Fitting a nanobody to a ribbon-helix-helix protein

A binder for this ribbon-helix-helix domain-containing protein from Alphaproteobacteria faces a chemically mixed site. Along a strand and the nearby helices, small nonpolar side chains lie among charged ones, so covering the former risks taking water from the latter without supplying a partner. All structures and outcomes here are computed, and none comes from an assay.

Target sequence: MGVAELIKRSVTLRGHRTSVALEAAFWAALDEWAVRRGVPVAQLILDADLKRGSQGLASTLRVELLAAARRGELSPHKP

Starting nanobody: QVQLVESGGGSVQAGGSLRLSCAASGKLPSDTMMGWFRQAPGKEREGVAALFVSSGVAYYADSVKGRFTVSLDNAKNTVYLQMNSLKPEDTALYYCAAGEDYRGFGGRADGYAYWGQGTQVTVSA

Predicted structure:
């Protein structure tokens, strides 16, 4: 599972410590999205947590990042 | 506790280059954001560039895009700021900062808990 290995980051969301596991490509996308929107990564994670309902947080983040990419909200990589 | 020591400041003519270094005490955790800030006399401190250690994603202020490059040498626990095509407006005291990556998007000082003492950069017209 080399290309799909999960990387964990600990985050504090409004006083609660939690852990999020995403693949390296999704962490890079999330960090880039935070830079482009001018908001902390924690805010993007909190937004996903609030909207996920019964869905997993990591799954919700991946879906949100895919949608952001399709809207052109992430930087194109070098060819 | 993380200690940060900047070096590489100095005086150059406009159009010149400098490379700043920021050595961190101990190993940088993968969930670290490293940032470069500057403050000119009489002005507010501003974010210049930053790097998410885990992903390698960088932030640059509009005023430095295309001229400055932030990078990390994990083996040396050292963050660099390569400054090319320097202008007199780049004259400032430059600070290295470190914080938790989830708190930041690069450019805001309130996401950084640890700060160096600064290194002076002076660019003559």
């Amino acid at each position: 599972m080399g290309v799909a290995e999960l990387i964990k980051r600990s985050v504090t969301l409004r006083g609660h410590r939690t852990s999020v596991a995403l693949e390296a490509a999704f962490w890079a996308a999330l960090d880039e999205w935070a830079v482009r929107r001018g908001v902390p990564v924690a805010q993007l994670i909190l937004d996903a947590d609030l909207k996920r309902g019964s869905q997993g947080l990591a799954s919700t983040l991946r879906v949100e990042l895919l949608a952001a990419a399709r809207r052109g909200e992430l930087s194109p990589h070098k060819p | 506790q993380v200690q940060l020591v900047e070096s590489g400041g100095g005086s150059v003519q406009a159009g010149g280059s400098l490379r700043l270094s920021c050595a961190a005490s101990g190993k940088l955790p993968s969930d670290t954001m490293m940032g470069w800030f500057r403050q000119a006399p009489g002005k507010e401190r501003e974010g210049v560039a930053a790097l998410f250690v885990s992903s390698g994603v960088a932030y640059y202020a509009d005023s430095v895009k295309g001229r400055f490059t932030v990078s990390l040498d994990n083996a040396k626990n050292t963050v660099y700021l390569q400054m090319n095509s320097l202008k007199p407006e780049d004259t400032a005291l430059y600070y290295c900062a470190a914080g938790e990556d989830y708190r930041g998007f690069g450019g805001r000082a309130d996401g950084y808990a640890y700060w160096g003492q600064g290194t002076q950069v002076t660019v003559s017209a």

Numbering is sequential along each chain. Every substitution is in the binder, and each variant is built on and compared with the running best, initially the starting nanobody.

The first variant combines Y59F in CDR2 with D101N and Y102F in CDR3. Tyr59 rests on target Val35, Asp101 forms a salt bridge with target Arg9, and Tyr102 lies against target Val11 and Ala42. Computed binding goes down. Phe59 keeps its contact and Phe102 adds target Arg9, Trp27 and Val41, but Asn101 loses the salt bridge, which may outweigh the extra packing.

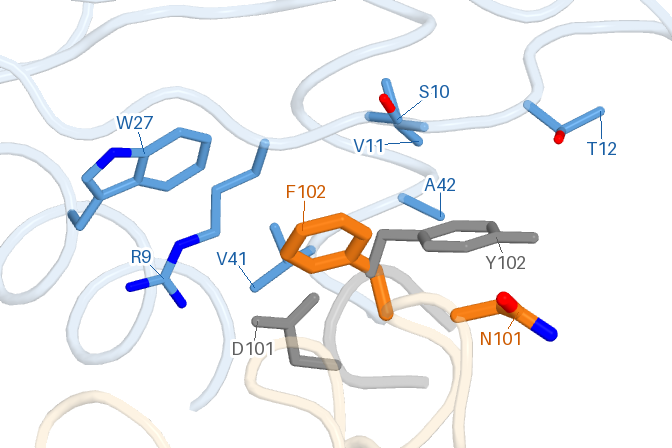
Y102F and D101N near target Arg9, Val11 and Trp27, with old side chains gray, new ones orange and target residues blue. Each close-up shows one of several predicted models, with close polar atoms joined by dashes; only those that persist from model to model count as bonds in the text.

D31N neutralizes the binder's Asp31, a CDR1 residue with no persistent target contact. The calculation disfavors it. Asn31 finds no partner either, while Tyr102 loses its backbone hydrogen bond to target Val41 and binder Phe105 leaves target Pro40, suggesting an indirect effect.

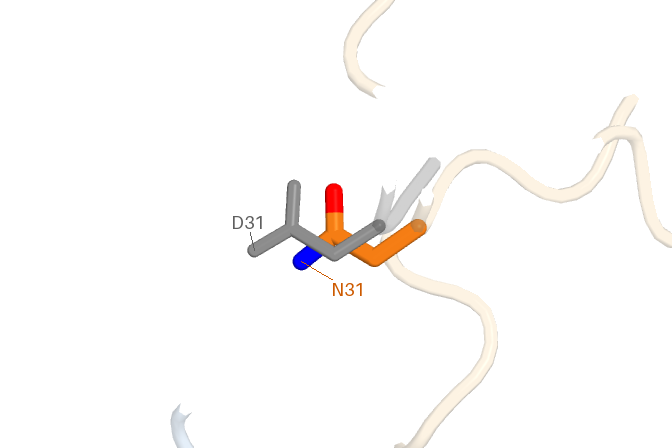
D31N, with no target residue near enough to draw.

S54F, A58T and Y102L come together. In CDR2, Ser54 grazes target Arg9 and Ala58 grazes target Val35, while CDR3's Tyr102 meets target Val11 and Ala42. Computed binding is about unchanged, and the variant is set aside. Phe54 reaches target Ile7 and Ala24, and Leu102 shifts to target Arg9 and Val41, so gains and losses may cancel.

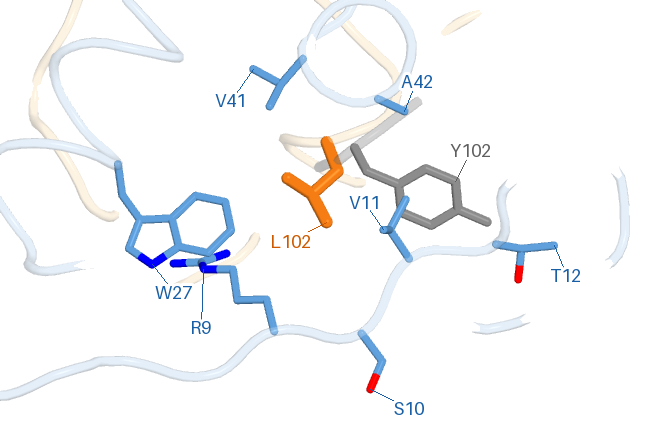
Y102L beside target Arg9, Val11, Val41 and Ala42.

Next come S55T, D101E and R103F. Ser55 in CDR2 touches target Ala28 and hydrogen-bonds to target Asp31, Asp101 pairs with target Arg9, and Arg103 in CDR3 brushes target Pro40. The combination is predicted to be very harmful. No reliable bound structure emerges, so contacts cannot identify the cause.

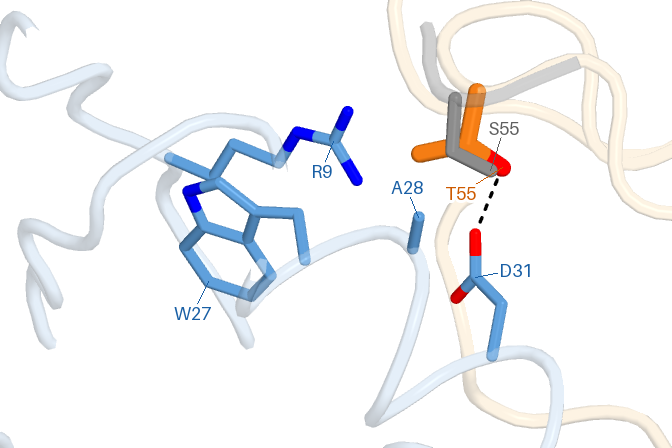
S55T among target Arg9, Trp27, Ala28 and Asp31.

Another variant joins F52L, D101E and Y102T. Phe52 in CDR2 sits against target Asp31 and Val41, with Asp101 on target Arg9 and Tyr102 on target Val11 and Ala42. This is expected to be a much weaker binder. Its placement is uncertain, and removing both aromatic rings may leave too little surface to bury.

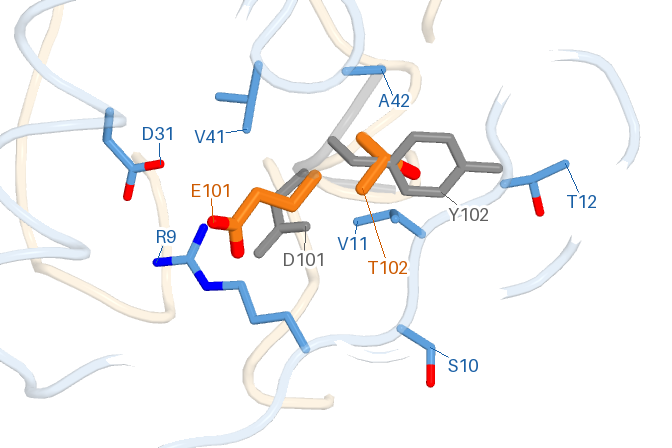
Y102T and D101E, overlaid on the earlier design's pose, near target Arg9, Val11 and Ala42.

Y59I, D101S and R103L replace the tyrosine on target Val35, the aspartate paired with target Arg9 and the arginine skimming target Pro40. Computed binding falls sharply. Ile59 retains its contact, but Ser101 cannot form the salt bridge and Tyr102 loses its backbone bond to target Val41. These polar losses are plausible causes.

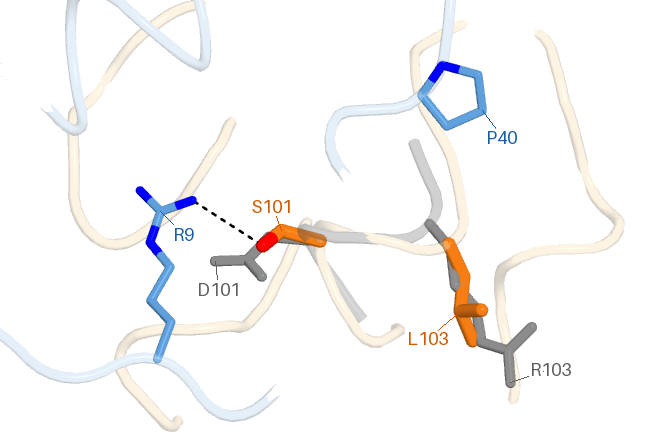
D101S and R103L with target Arg9 and Pro40.

S55T, A58T and R103D alter the serine bonded to target Asp31 and the light contacts with target Val35 and Pro40. The calculation strongly disfavors the set and cannot place it reliably. Threonine's branching or the charge reversal could be responsible.

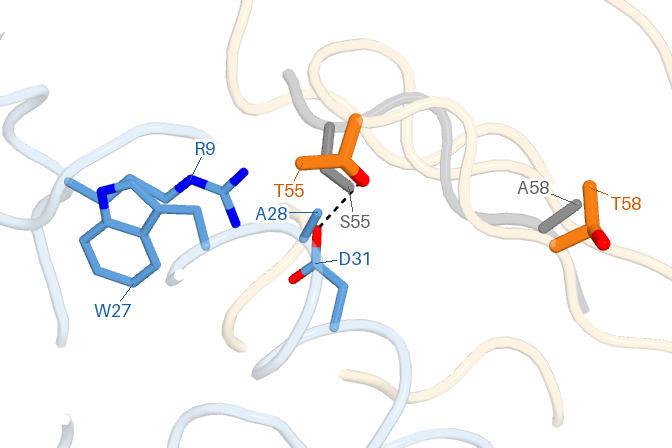
S55T and A58T with target Arg9, Trp27, Ala28 and Asp31.

R103N alone removes the positive charge at the edge of target Pro40. It is predicted to destabilize the complex. Asn103 touches that proline just as lightly, so the contacts offer no explanation.

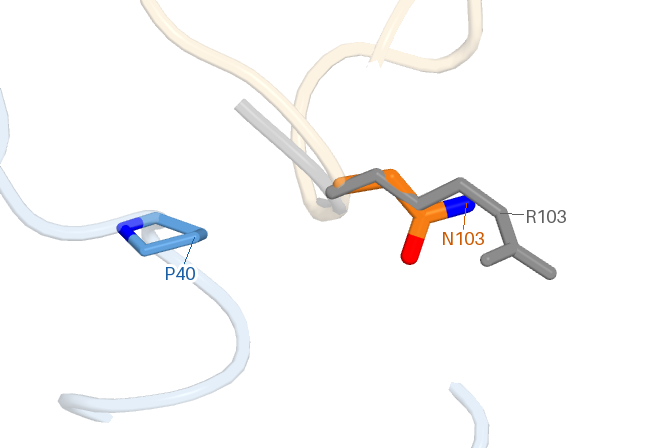
R103N beside target Pro40.

Y102E puts an acid in place of the ring on target Val11 and Ala42. A weaker binder is expected. Glu102 gains a salt bridge to target Arg17 and a hydrogen bond to the backbone of target Thr12, but these may not repay the cost of desolvating a charge beside target Val11.

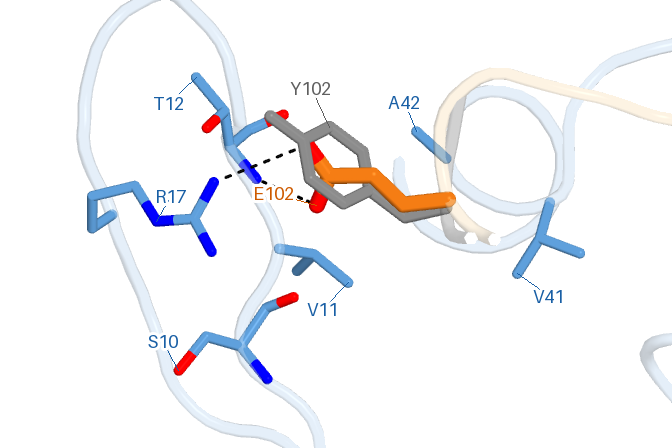
Y102E near target Val11, Thr12 and Arg17.

D31N and Y102L now return with R103V. Beforehand, binder Asp31 has no regular partner, Tyr102 covers target Val11 and Ala42, and Arg103 grazes target Pro40. Computed binding goes up, and this becomes the running best. Leu102 lies on target Arg9 and Val41 with its backbone bonds intact, Asn31 brushes target Arg9, and Val103 skims target Pro40 and Ala42. Since D31N alone is disfavored, the gain probably depends on the CDR3 substitutions or on the combination.

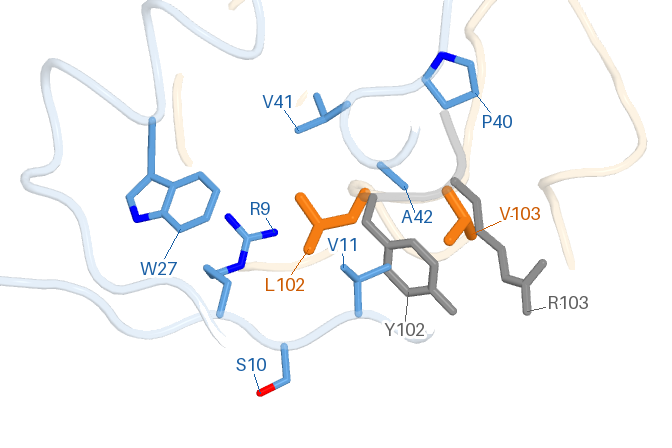
Y102L and R103V near target Arg9, Pro40, Val41 and Ala42.

On this background, F52S, D101N and L102K change the ring on target Asp31 and Val41, the salt bridge to target Arg9, and the leucine on target Arg9 and Val41. They are predicted to destabilize the complex greatly. No dependable arrangement is found, perhaps because nonpolar packing is lost while the loop grows more positive beside the target's arginine.

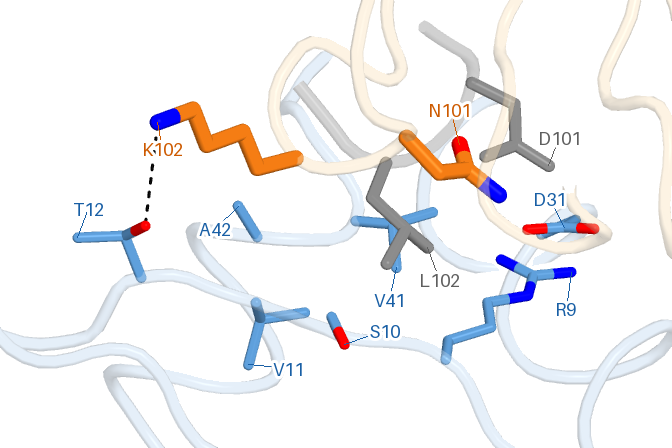
L102K and D101N near target Arg9, Val11 and Val41.

V103N makes a polar residue of the valine skimming target Pro40 and Ala42. It is predicted to be harmless but no help, so valine stays. Asn103 only grazes the proline, consistent with a peripheral position in this variant.

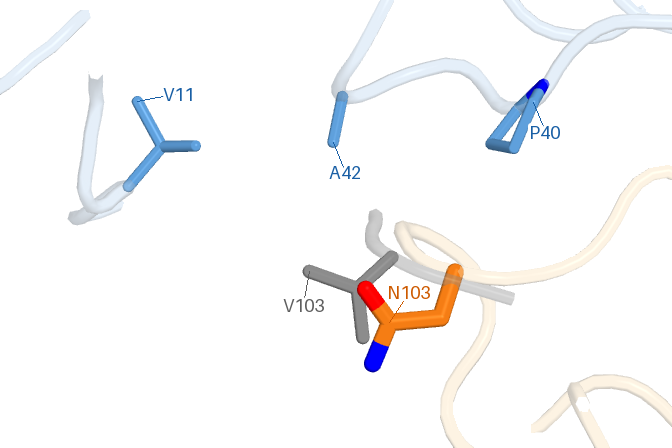
V103N with target Val11, Pro40 and Ala42.

G106I adds a side chain to a CDR3 glycine with no lasting target contact. The calculation favors it, and it is carried forward. Ile106 just reaches target Val35 and binder Val57 gains contact with target Ala28, although Leu102 loses its backbone bond to target Val41. So small a direct contact suggests that stiffening or reshaping the loop may contribute.

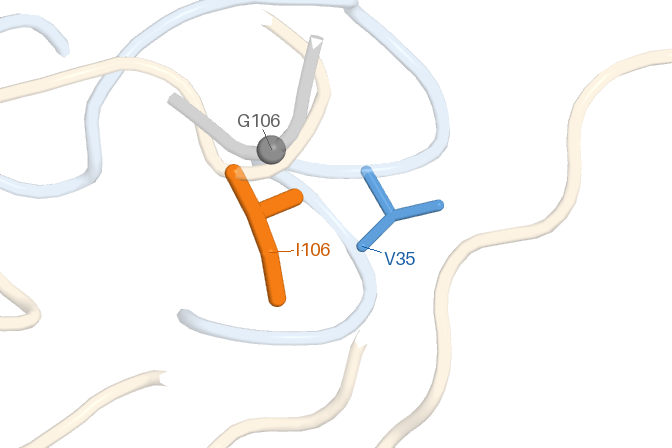
G106I beside target Val35.

P29S, A58T and V103N follow. Pro29 in CDR1 has no stable contact, Ala58 brushes target Val35, and Val103 lightly meets target Pro40 and Ala42. Together they are predicted to be helpful, and all enter the running best. Ser29 and Thr58 add no contacts, but Asn103 now rests on target Ala42 and hydrogen-bonds to the backbone of target Thr12. That bond may help, though it seems to need the altered background, since V103N alone was neutral earlier.

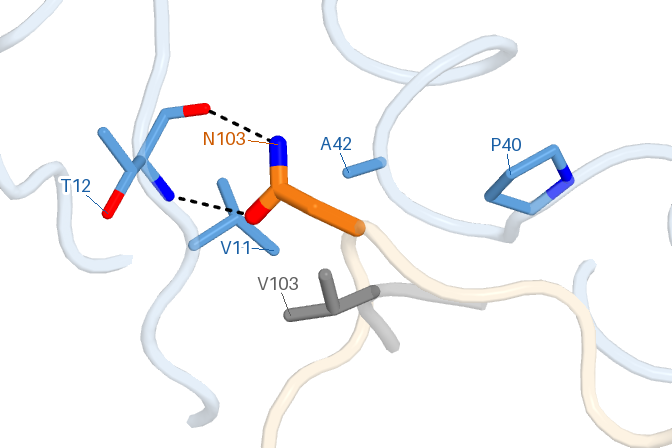
V103N with target Val11, Thr12, Pro40 and Ala42.

S55T, L102Y and I106V change the serine bonded to target Asp31, the leucine on target Arg9, Val11 and Val41, and the isoleucine near target Val35. Computed binding drops. Yet the old contacts persist, Thr55 adds packing against target Trp27 and Asp31, and Tyr102 hydrogen-bonds to target Arg9. The contacts do not explain the loss, though crowding is possible.

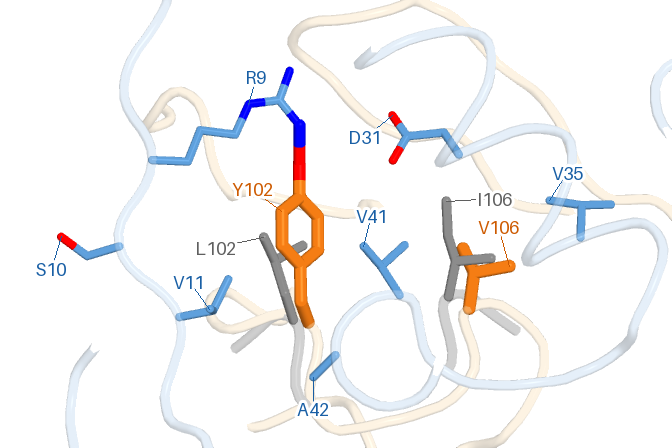
L102Y and I106V near target Arg9, Val11, Val35 and Val41.

F52L by itself replaces the ring against target Asp31 and Val41. The variant is expected to bind far more weakly. It cannot be positioned with confidence, which suggests that phenylalanine's size and flat face matter beyond simple hydrophobicity.

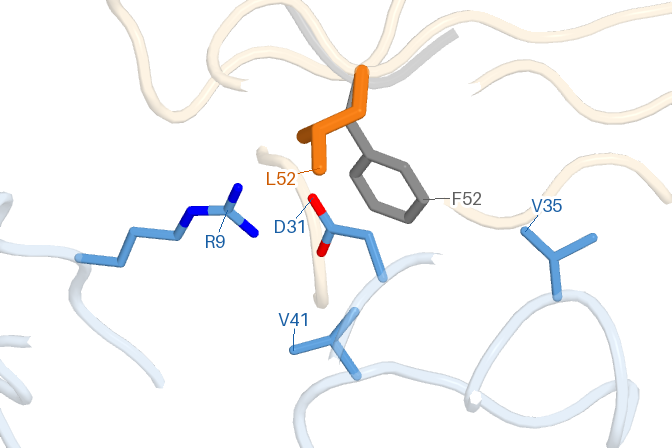
F52L, overlaid on the earlier design's pose, with target Arg9, Asp31, Val35 and Val41.

The best design overall carries P29S, D31N, A58T, Y102L, R103N and G106I. It is predicted to bind far better than the start, with a confidently modelled interface.

Final sequence: QVQLVESGGGSVQAGGSLRLSCAASGKLSSNTMMGWFRQAPGKEREGVAALFVSSGVTYYADSVKGRFTVSLDNAKNTVYLQMNSLKPEDTALYYCAAGEDLNGFIGRADGYAYWGQGTQVTVSA

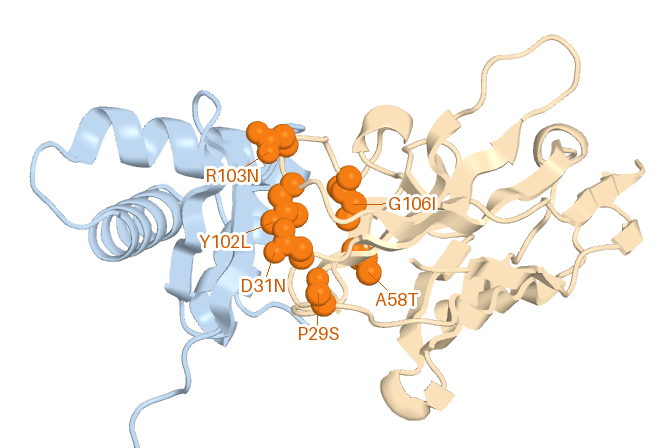
The final complex, with the target pale blue, the binder pale orange and side chains that differ from the start as orange spheres.

The predictions favor a binder whose CDR2 covers the target's helical surface, with aromatic Phe52 on target Asp31 and Val41, small Ser55 hydrogen-bonded to target Asp31, Val57 against target Ala28, Asp31 and Glu32, and Tyr59 on target Val35. In CDR3, they favor nonpolar Leu102 among target Arg9, Val11 and Val41, its backbone bonded to target Ala42, and Phe105 over the target loop from Gly38 to Pro40. Neutral polar side chains suit the strand, where binder Ser30, Asn31 and Asn103 bond to the backbone of target Lys8, Ser10 and Thr12 respectively, although neither asparagine helps when introduced alone.

The clearest things to avoid are losing the ring at binder position 52 and placing a charge at 102. Keeping Ser55 and Asp101 also looks prudent, because every variant replacing either is disfavored, though neither is changed alone and Asp101 is not among the final contacts. Extra contacts do not by themselves ensure stronger predicted binding.